User: The target is DNA gyrase subunit A from Nocardioides sp. 616.

Target sequence: MRDRDSEISASAQLQLARDELLVVEAVEAAASNAHGVLDVLLTSSDAESAVEALQEQFGLTQIQAHVVMDMQFRRVTQIERRKFRERCEALIERIRDIEAQTHRS

Starting nanobody, numbered sequentially along the chain: QVQLVETGGGLVQPGGSLRLSCTASGFTFSYFSVTWYRQAPGKQRELVAVIFGLNGETNYTDSVRGRFTISRDNTKNMVYLQMNSLKPEDTAVYYCNVPSYDSWGQGTQVTVSS

This is the structural model for those sequences.
């Protein structure tokens, strides 16, 4: 990597991209199933039980469930869902690119 | 949309210290990776430091390693950049960024001058 955004190590760049993807995937998935997410929230007694239910019913990590709990409603609009889907795709491609670079000698 | 606010910039002599702060209005970013970038006049924006959302580990570019420390206080929804042993080459506008949302602040000016 030769640009200024790539001066940190390749392993750190990969970790950053994976952390970003974890968050963006959760938002995209939740926004794409907003009715299901809302049903979980409306039937939960409190935020802690909602976090647990989101993990169980949507296969989310604890961090992802917290991200979904704090998600702005605007994320469920059609344009926002498309933006997050595109961001997921871009991050997946970036991860592949970084991994390909680290395997070259 | 999501707005980040940087504070803490100023004028400082070489060898001095400043602490920058970053937060978001109406948005909790405790689980997000946060980066600091800087841009000097006529230069491209460059990465300075990152704090990872998943494990809280940090990383720095070589030019600031050992002098700058990025940290996070989730109870205050704040990320900090402690800058020690400042040099004239550190003069720039500093920006915090949440890469997952491609969210940036307006920046805070740091000037290191004798």
């Amino acid at each position: 990597m030769r640009d200024r955004d790539s001066e940190i190590s390749a392993s750190a760049q990969l970790q950053l991209a994976r952390d970003e993807l974890l968050v963006v995937e959760a938002v995209e998935a939740a926004a794409s199933n907003a009715h299901g997410v809302l049903d979980v929230l409306l039937t939960s007694s409190d935020a802690e039980s909602a976090v647990e239910a989101l993990q169980e019913q949507f296969g989310l990590t604890q961090i992802q469930a917290h991200v979904v709990m704090d998600m702005q409603f605007r994320r469920v609009t059609q344009i926002e869902r498309r933006k997050f889907r595109e961001r997921c795709e871009a991050l997946i491609e970036r991860i592949r690119d970084i991994e390909a670079q680290t395997h070259r000698s | 949309q999501v707005q980040l606010v940087e504070t803490g910039g100023g004028l400082v002599q070489p060898g001095g210290s400043l602490r920058l702060s970053c937060t978001a209005s109406g948005f909790t970013f405790s689980y997000f990776s946060v980066t600091w970038y800087r841009q000097a006049p006529g230069k491209q924006r460059e990465l300075v430091a990152v704090i990872f959302g998943l494990n809280g580990e940090t990383n720095y570019t070589d030019s600031v390693r050992g002098r700058f420390t990025i940290s996070r206080d989730n109870t205050k929804n704040m990320v900090y950049l402690q800058m020690n042993s400042l040099k004239p080459e550190d003069t720039a506008v500093y920006y915090c960024n949440v890469p997952s949302y491609d969210s940036w602040g307006q920046g805070t000016q740091v000037t290191v001058s004798s």

Expert: All structures and binding changes described here are computational predictions, not experimental observations.

User: What do G53R and S100R do together? The binder's Gly53 grazes target Asp19, while its Ser100 rests on Glu20 and Val23 and hydrogen-bonds to the Glu20 backbone.

Expert: They are predicted to diminish binding greatly, so the starting design remains the parent. No reliable pose emerges. Arginine might seem suited to this acidic patch, but two long side chains may not fit where small ones sit against the helix.

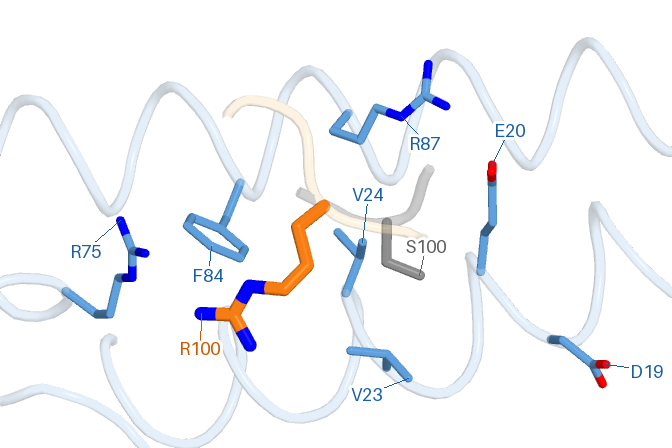
S100R near target Glu20, Val23 and Arg87, with the old side chain gray, the new one orange and target residues blue. Each close-up shows one of several predicted models, with close polar atoms joined by dashes; a bond that most other predictions lack is treated as absent in the text.

User: What about L54R with P99N? Leu54 in CDR2 touches target Asp19, Leu22 and Ile63. Pro99 in CDR3 lies on target Glu20, and its backbone hydrogen-bonds to Arg87.

Expert: This variant ranks about the same, and the parent stays. Arg54 finds no lasting partner, and Asn99 only brushes target Leu16, Glu20 and Arg87. The binder's Phe32 gains contact with target Val67, which may offset the losses.

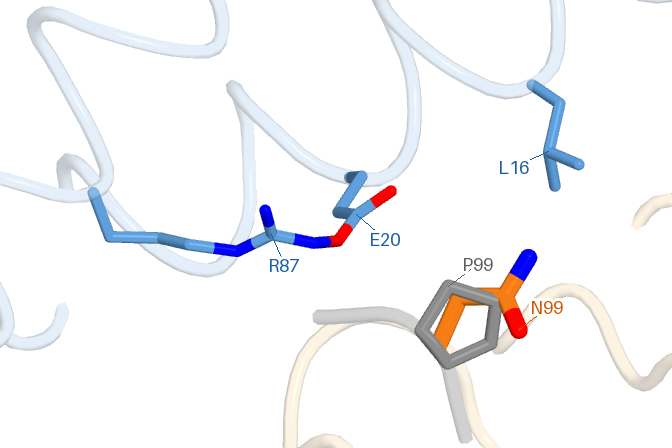
P99N beside target Leu16, Glu20 and Arg87.

User: How about Y31L, F52Y, G53D and N55G? On the target, Tyr31 contacts Ile63 and His66, Phe52 covers Ala12, Gln15, Leu16 and Asp19, Gly53 skims Asp19, and Asn55 hydrogen-bonds to Gln15.

Expert: The combination ranks far worse and cannot be placed with confidence. An aspartate beside target Asp19 could be repelled, though any of the four swaps may contribute.

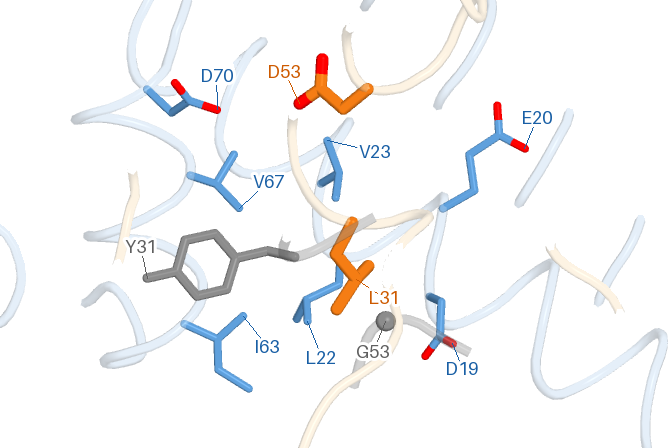
Y31L and G53D near target Asp19, Ile63 and Val67.

User: And P99I with Y101G? The proline meets target Glu20 and Arg87, and the tyrosine lies against target Phe84.

Expert: Predicted binding diminishes sharply, with no dependable complex. Removing both a rigid proline and an aromatic ring plausibly loosens CDR3 and strips away packing surface.

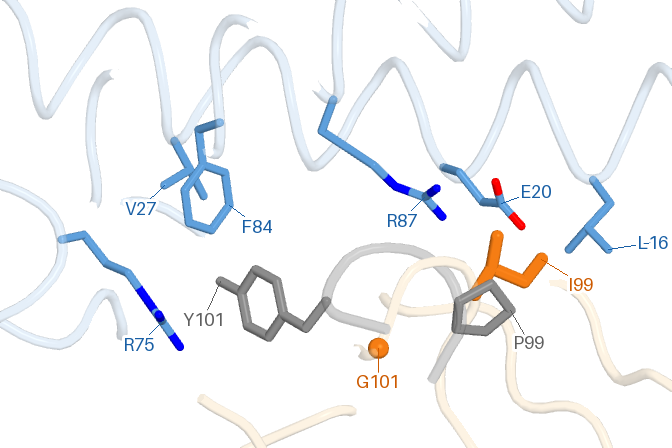
P99I and Y101G laid onto the parent's pose, near target Glu20, Phe84 and Arg87.

User: What happens with F27H, F29L, S30K and F52L? The first three positions, in CDR1, have no stable target contact. Phe52 in CDR2 spans target Ala12, Gln15, Leu16 and Asp19.

Expert: This variant ranks better and becomes the parent. Leu52 keeps target Gln15, Leu16 and Asp19, and the binder's Val50 now reaches Leu16 too. The smaller leucine may let CDR2 settle against the helix. The CDR1 swaps still make no steady contact but could affect loop shape, so the credit cannot be assigned.

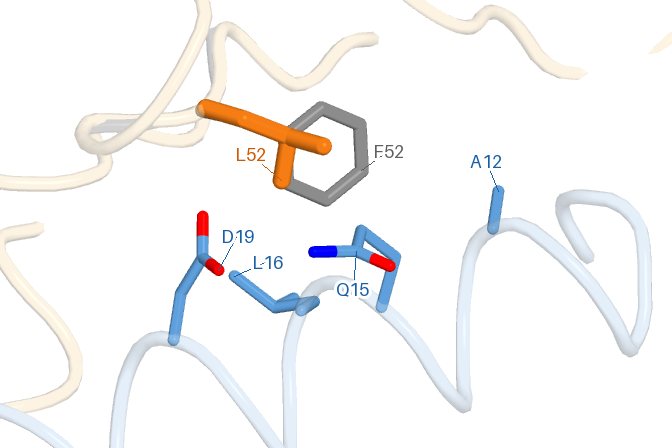
F52L against target Ala12, Gln15, Leu16 and Asp19.

User: On that parent, what about F32Q, S33R, L54M and S100D? Phe32 and Ser100 touch target Val23, Ser33 hydrogen-bonds to target Asp19, and Leu54 meets target Asp19, Leu22 and Ile63.

Expert: These swaps are predicted to diminish binding greatly, and no trustworthy pose remains. Glutamine and aspartate may be poor neighbors for a nonpolar valine, and arginine may overfill the space at binder position 33.

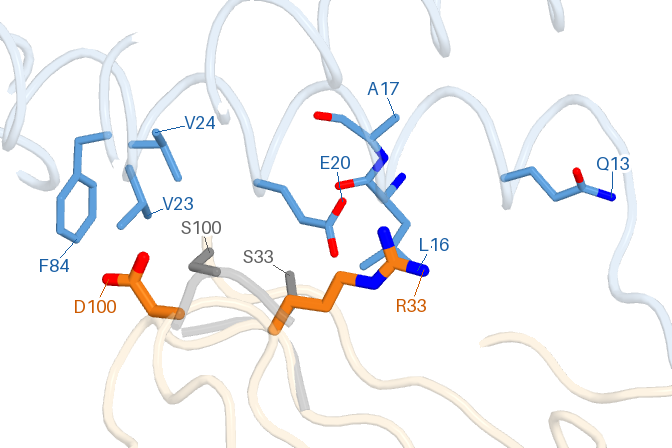
S100D and S33R overlaid on the parent's pose, near target Leu16, Glu20 and Val23.

User: How do S33T and V50I fare? The serine bonds to target Asp19, and the valine touches target Leu16.

Expert: They rank far worse, leaving the binding geometry uncertain. Each adds just one carbon, which suggests little spare room at one or both positions.

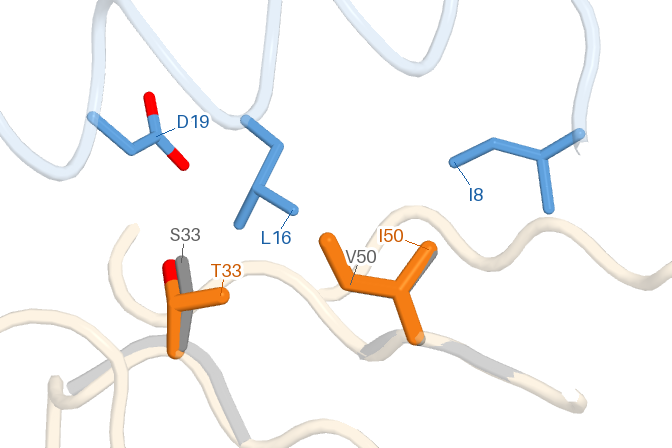
S33T and V50I laid onto the parent's pose, with target Ile8, Leu16 and Asp19.

User: What about Y31W and Y101K? Tyr31 sits on target Ile63 and His66, and Tyr101 on target Phe84.

Expert: Binding is predicted to diminish steeply, and there is no credible pose to inspect. Tryptophan may be too bulky for its site, while lysine gives up the ring-to-ring packing.

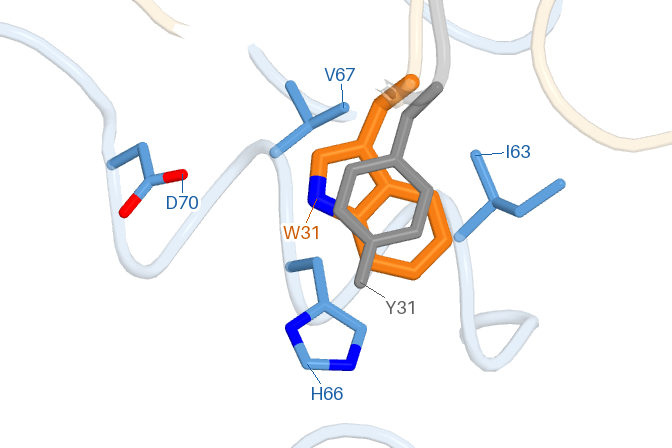
Y31W overlaid on the parent's pose, near target Ile63, His66 and Asp70.

User: And Y31L with L54R? Both old residues touch target Ile63, with the tyrosine also on His66 and the leucine on Asp19 and Leu22.

Expert: This pair ranks far worse, without a reliable placement. L54R is tolerated alongside P99N on the earlier parent, so suspicion leans toward losing the tyrosine, or toward disturbing both partners of Ile63 at once.

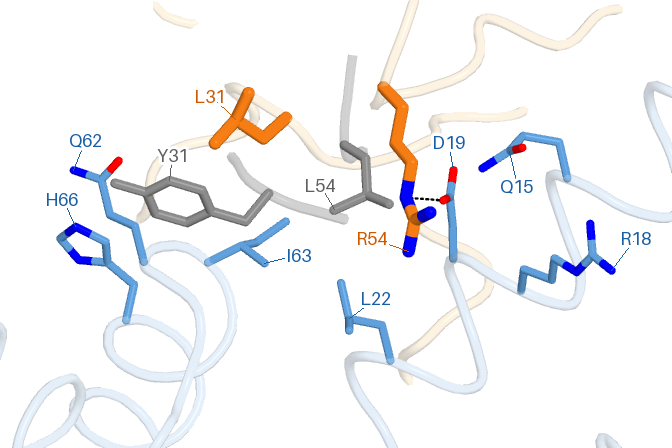
L54R and Y31L near target Asp19, Leu22, Ile63 and His66.

User: Consider Y31V, F32L, L54I and Y101R. In order, the old residues contact the target at Ile63 and His66; Val23; Asp19, Leu22 and Ile63; and Phe84.

Expert: The set is predicted to diminish binding greatly, and the pose is unresolved. Three aromatic rings disappear together, probably costing too much packing, but that does not condemn each swap individually.

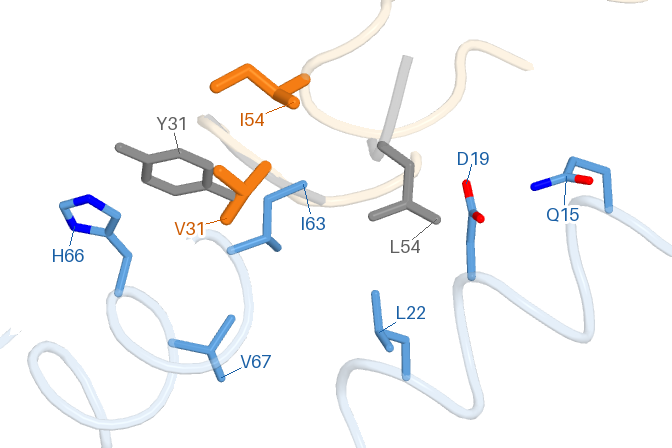
Y31V and L54I laid onto the parent's pose, near target Leu22, Ile63 and His66.

User: What do F32D and S33N do? Phe32 leans on target Val23, and Ser33 hydrogen-bonds to target Asp19.

Expert: The variant ranks worse. Asp32 hardly reaches Val23, and Asn33 bonds to the backbone of target Leu16 instead. The binder gains contacts with target Gln72 and Val67, but its Leu47 leaves target Ile8 and its Leu52 leaves Asp19. A charge beside valine and the redirected hydrogen bond are both plausible costs.

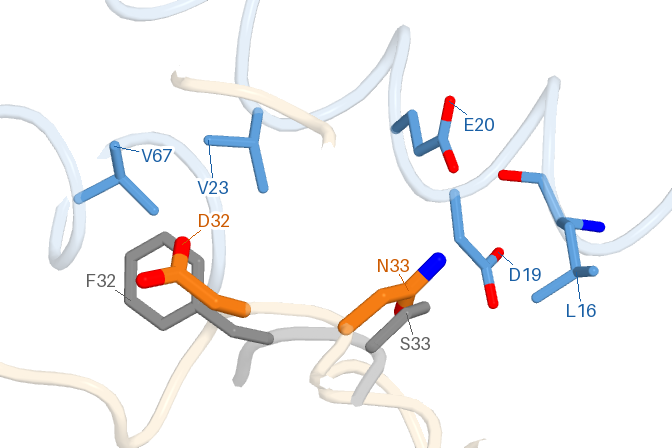
S33N and F32D near target Leu16, Asp19 and Val23.

User: How about F32V with G53H? Phe32 touches target Val23, while Gly53 only skims target Asp19 and Ile63.

Expert: This is predicted to boost binding, and both swaps pass into the new parent. Val32 keeps the Val23 contact. His53 nestles against target Asp19, Val23 and Ile63, with hydrogen bonds to Asp19. The binder's Tyr101 also reaches Val23, though its Leu54 leaves Ile63. Histidine may fill space that glycine leaves empty, perhaps helped by the smaller residue at 32.

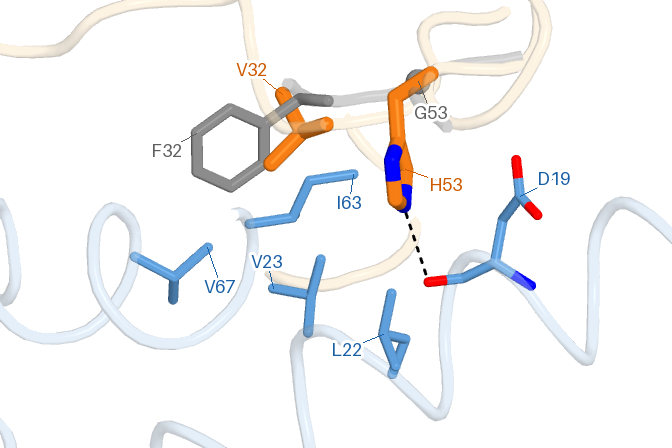
G53H and F32V beside target Asp19, Val23 and Ile63.

User: From there, what about Y31L and P99K? Tyr31 rests on target Ile63 and His66, hydrogen-bonding to the latter. Pro99 touches target Glu20 and bonds through its backbone to Arg87.

Expert: They rank worse. Lys99 preserves the proline's contacts, while Leu31 lies on target His66, Val67 and Asp70 without the hydrogen bond or Ile63. That loss is the likelier cause, even though the binder's Tyr101 gains target Val27.

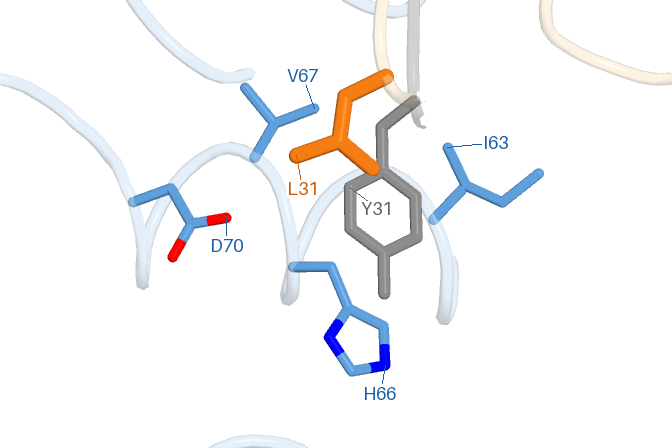
Y31L among target Ile63, His66, Val67 and Asp70.

User: And L52Y with Y101R? Leu52 lies along target Gln15, Leu16 and Asp19, and Tyr101 contacts target Val23 and Phe84.

Expert: Predicted binding is much diminished, with no convincing pose. Tyrosine may crowd position 52, and arginine seems ill suited to a nonpolar patch close to target Arg75.

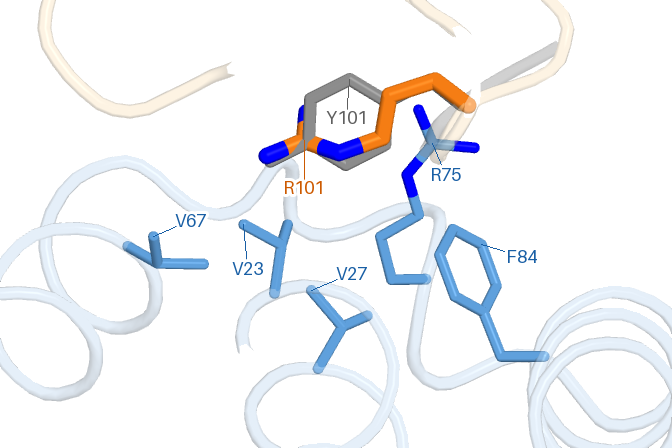
Y101R overlaid on the parent's pose, near target Val23, Arg75 and Phe84.

User: What about V32L and H53L? Val32 touches target Val23. His53 contacts target Asp19, Val23 and Ile63 and hydrogen-bonds to Asp19.

Expert: The pair ranks better and is carried forward. Leu32 holds Val23, while Leu53 keeps Asp19, Ile63 and the bond from its own backbone, so the histidine ring appears dispensable. The binder's Thr28 gains hydrogen bonds to target Asp70 and its Tyr101 reaches Val27, though its Leu52 and Leu54 lose contacts with Asp19. The new leucines may fit this largely nonpolar surface in a way that seats CDR1 better.

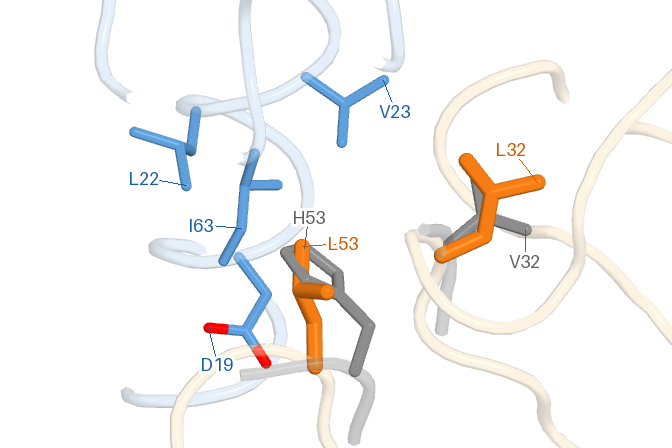
H53L and V32L against target Asp19, Val23 and Ile63.

User: How do T28V and N55M affect this parent? Thr28 bonds to target Asp70 through both side chain and backbone, and Asn55 just brushes target Gln15.

Expert: They are predicted to diminish binding greatly. Val28 scarcely meets Asp70, Met55 has no stable partner, and the binder's His27 and Thr61 lose target Gln72 and Glu7. Valine resembles threonine in shape but lacks its hydroxyl, which points to the Asp70 bonds, although the swap is not tested alone.

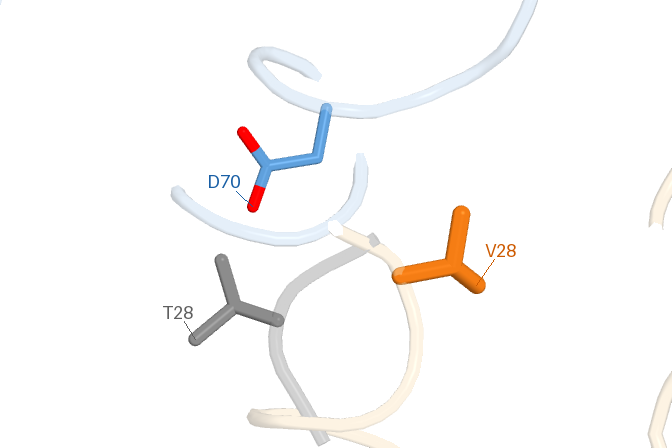
T28V beside target Asp70.

User: What happens with Y31L and L52F? Tyr31 contacts target Ile63 and bonds to His66, and Leu52 touches target Gln15 and Leu16.

Expert: The variant ranks far worse, and the pose shifts. Phe52 adds target Ala12 and Leu32 adds target Asp19, but Leu31 has no lasting contact, and the binder's His27 and Thr28 let go of Gln72 and Asp70. Either swap could be dislodging that stretch of CDR1.

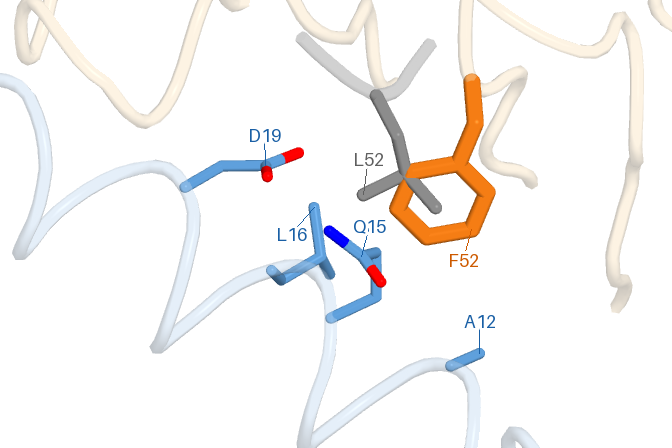
L52F along target Ala12, Gln15, Leu16 and Asp19.

User: And Y31R with L54I? The tyrosine engages target Ile63 and His66, and the leucine touches target Leu22.

Expert: Binding is predicted to diminish sharply. Arg31 bonds to target His66 and forms a salt bridge with Asp70, but leaves Ile63. Ile54 trades Leu22 for target Asp19. The binder's Thr28 loses its bonds to Asp70, and its Tyr101 loses target Val23. Arginine may compete with Thr28, so a new salt bridge need not be a net gain.

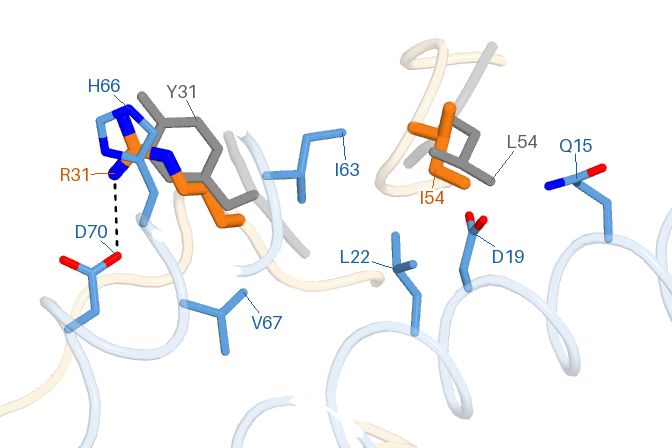
Y31R and L54I near target Asp19, Leu22, His66 and Asp70.

User: What about L54Y and S100R? Leu54 rests on target Leu22. Ser100 touches target Val23, and its backbone bonds to Arg87.

Expert: This ranks far worse, with no dependable pose. Both variants containing S100R fare this way, suggesting that the site is too tight for arginine, though each carries a second swap.

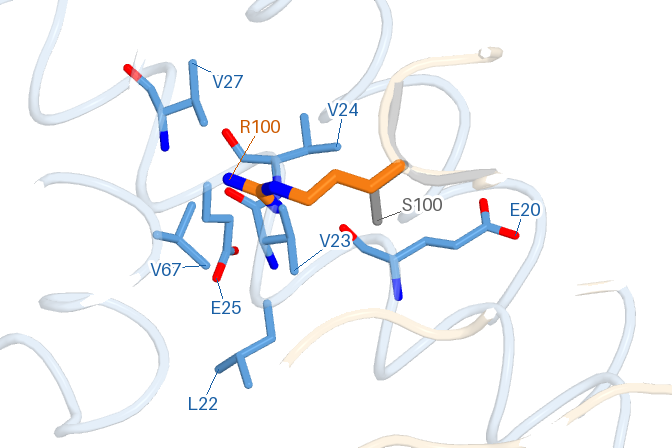
S100R laid onto the parent's pose, near target Glu20, Val23 and Val24.

User: Which design is best overall, and what does this target want?

Expert: The best carries F27H, F29L, S30K, F32L, F52L and G53L. It ranks far better than the start and has a confidently predicted interface.

Its sequence is: QVQLVETGGGLVQPGGSLRLSCTASGHTLKYLSVTWYRQAPGKQRELVAVILLLNGETNYTDSVRGRFTISRDNTKNMVYLQMNSLKPEDTAVYYCNVPSYDSWGQGTQVTVSS

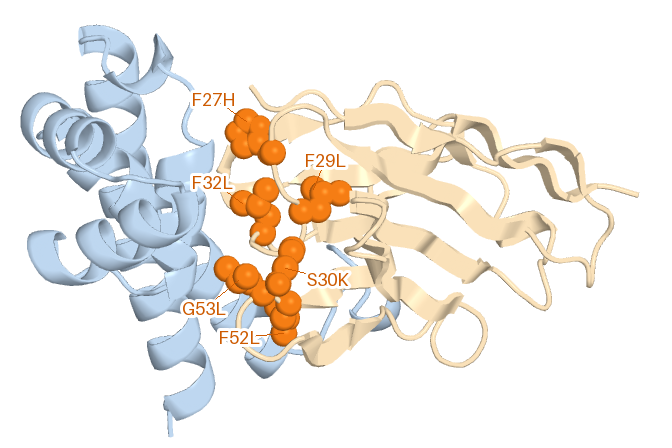
The whole final complex, with the target pale blue, the binder pale orange and side chains that differ from the start as orange spheres.

The predictions favor medium-sized nonpolar side chains against the target's helices: binder Leu32 on Val23, Leu52 on Gln15 and Leu16, Leu53 on Asp19 and Ile63, and Leu54 on Leu22. They also favor two binder tyrosines, with Tyr31 on target Ile63 and His66, and Tyr101 on target Val23, Val27, Arg75 and Phe84.

The target's Asp19 and Asp70 appear best served by small hydroxyl residues, the binder's Ser33 and Thr28. Compact Pro99 and Ser100 offer backbone bonds to target Arg87, while binder Leu47, Val50, Asn59, Thr61 and Asp62 hold the target's N-terminal stretch.

The predictions argue against replacing either tyrosine, removing the hydroxyl at 28, enlarging 33 or 100, or putting charge at 32 or 53. Because every variant combines swaps, these preferences remain inferences, but close packing and well-placed hydrogen bonds seem to matter more here than added charge.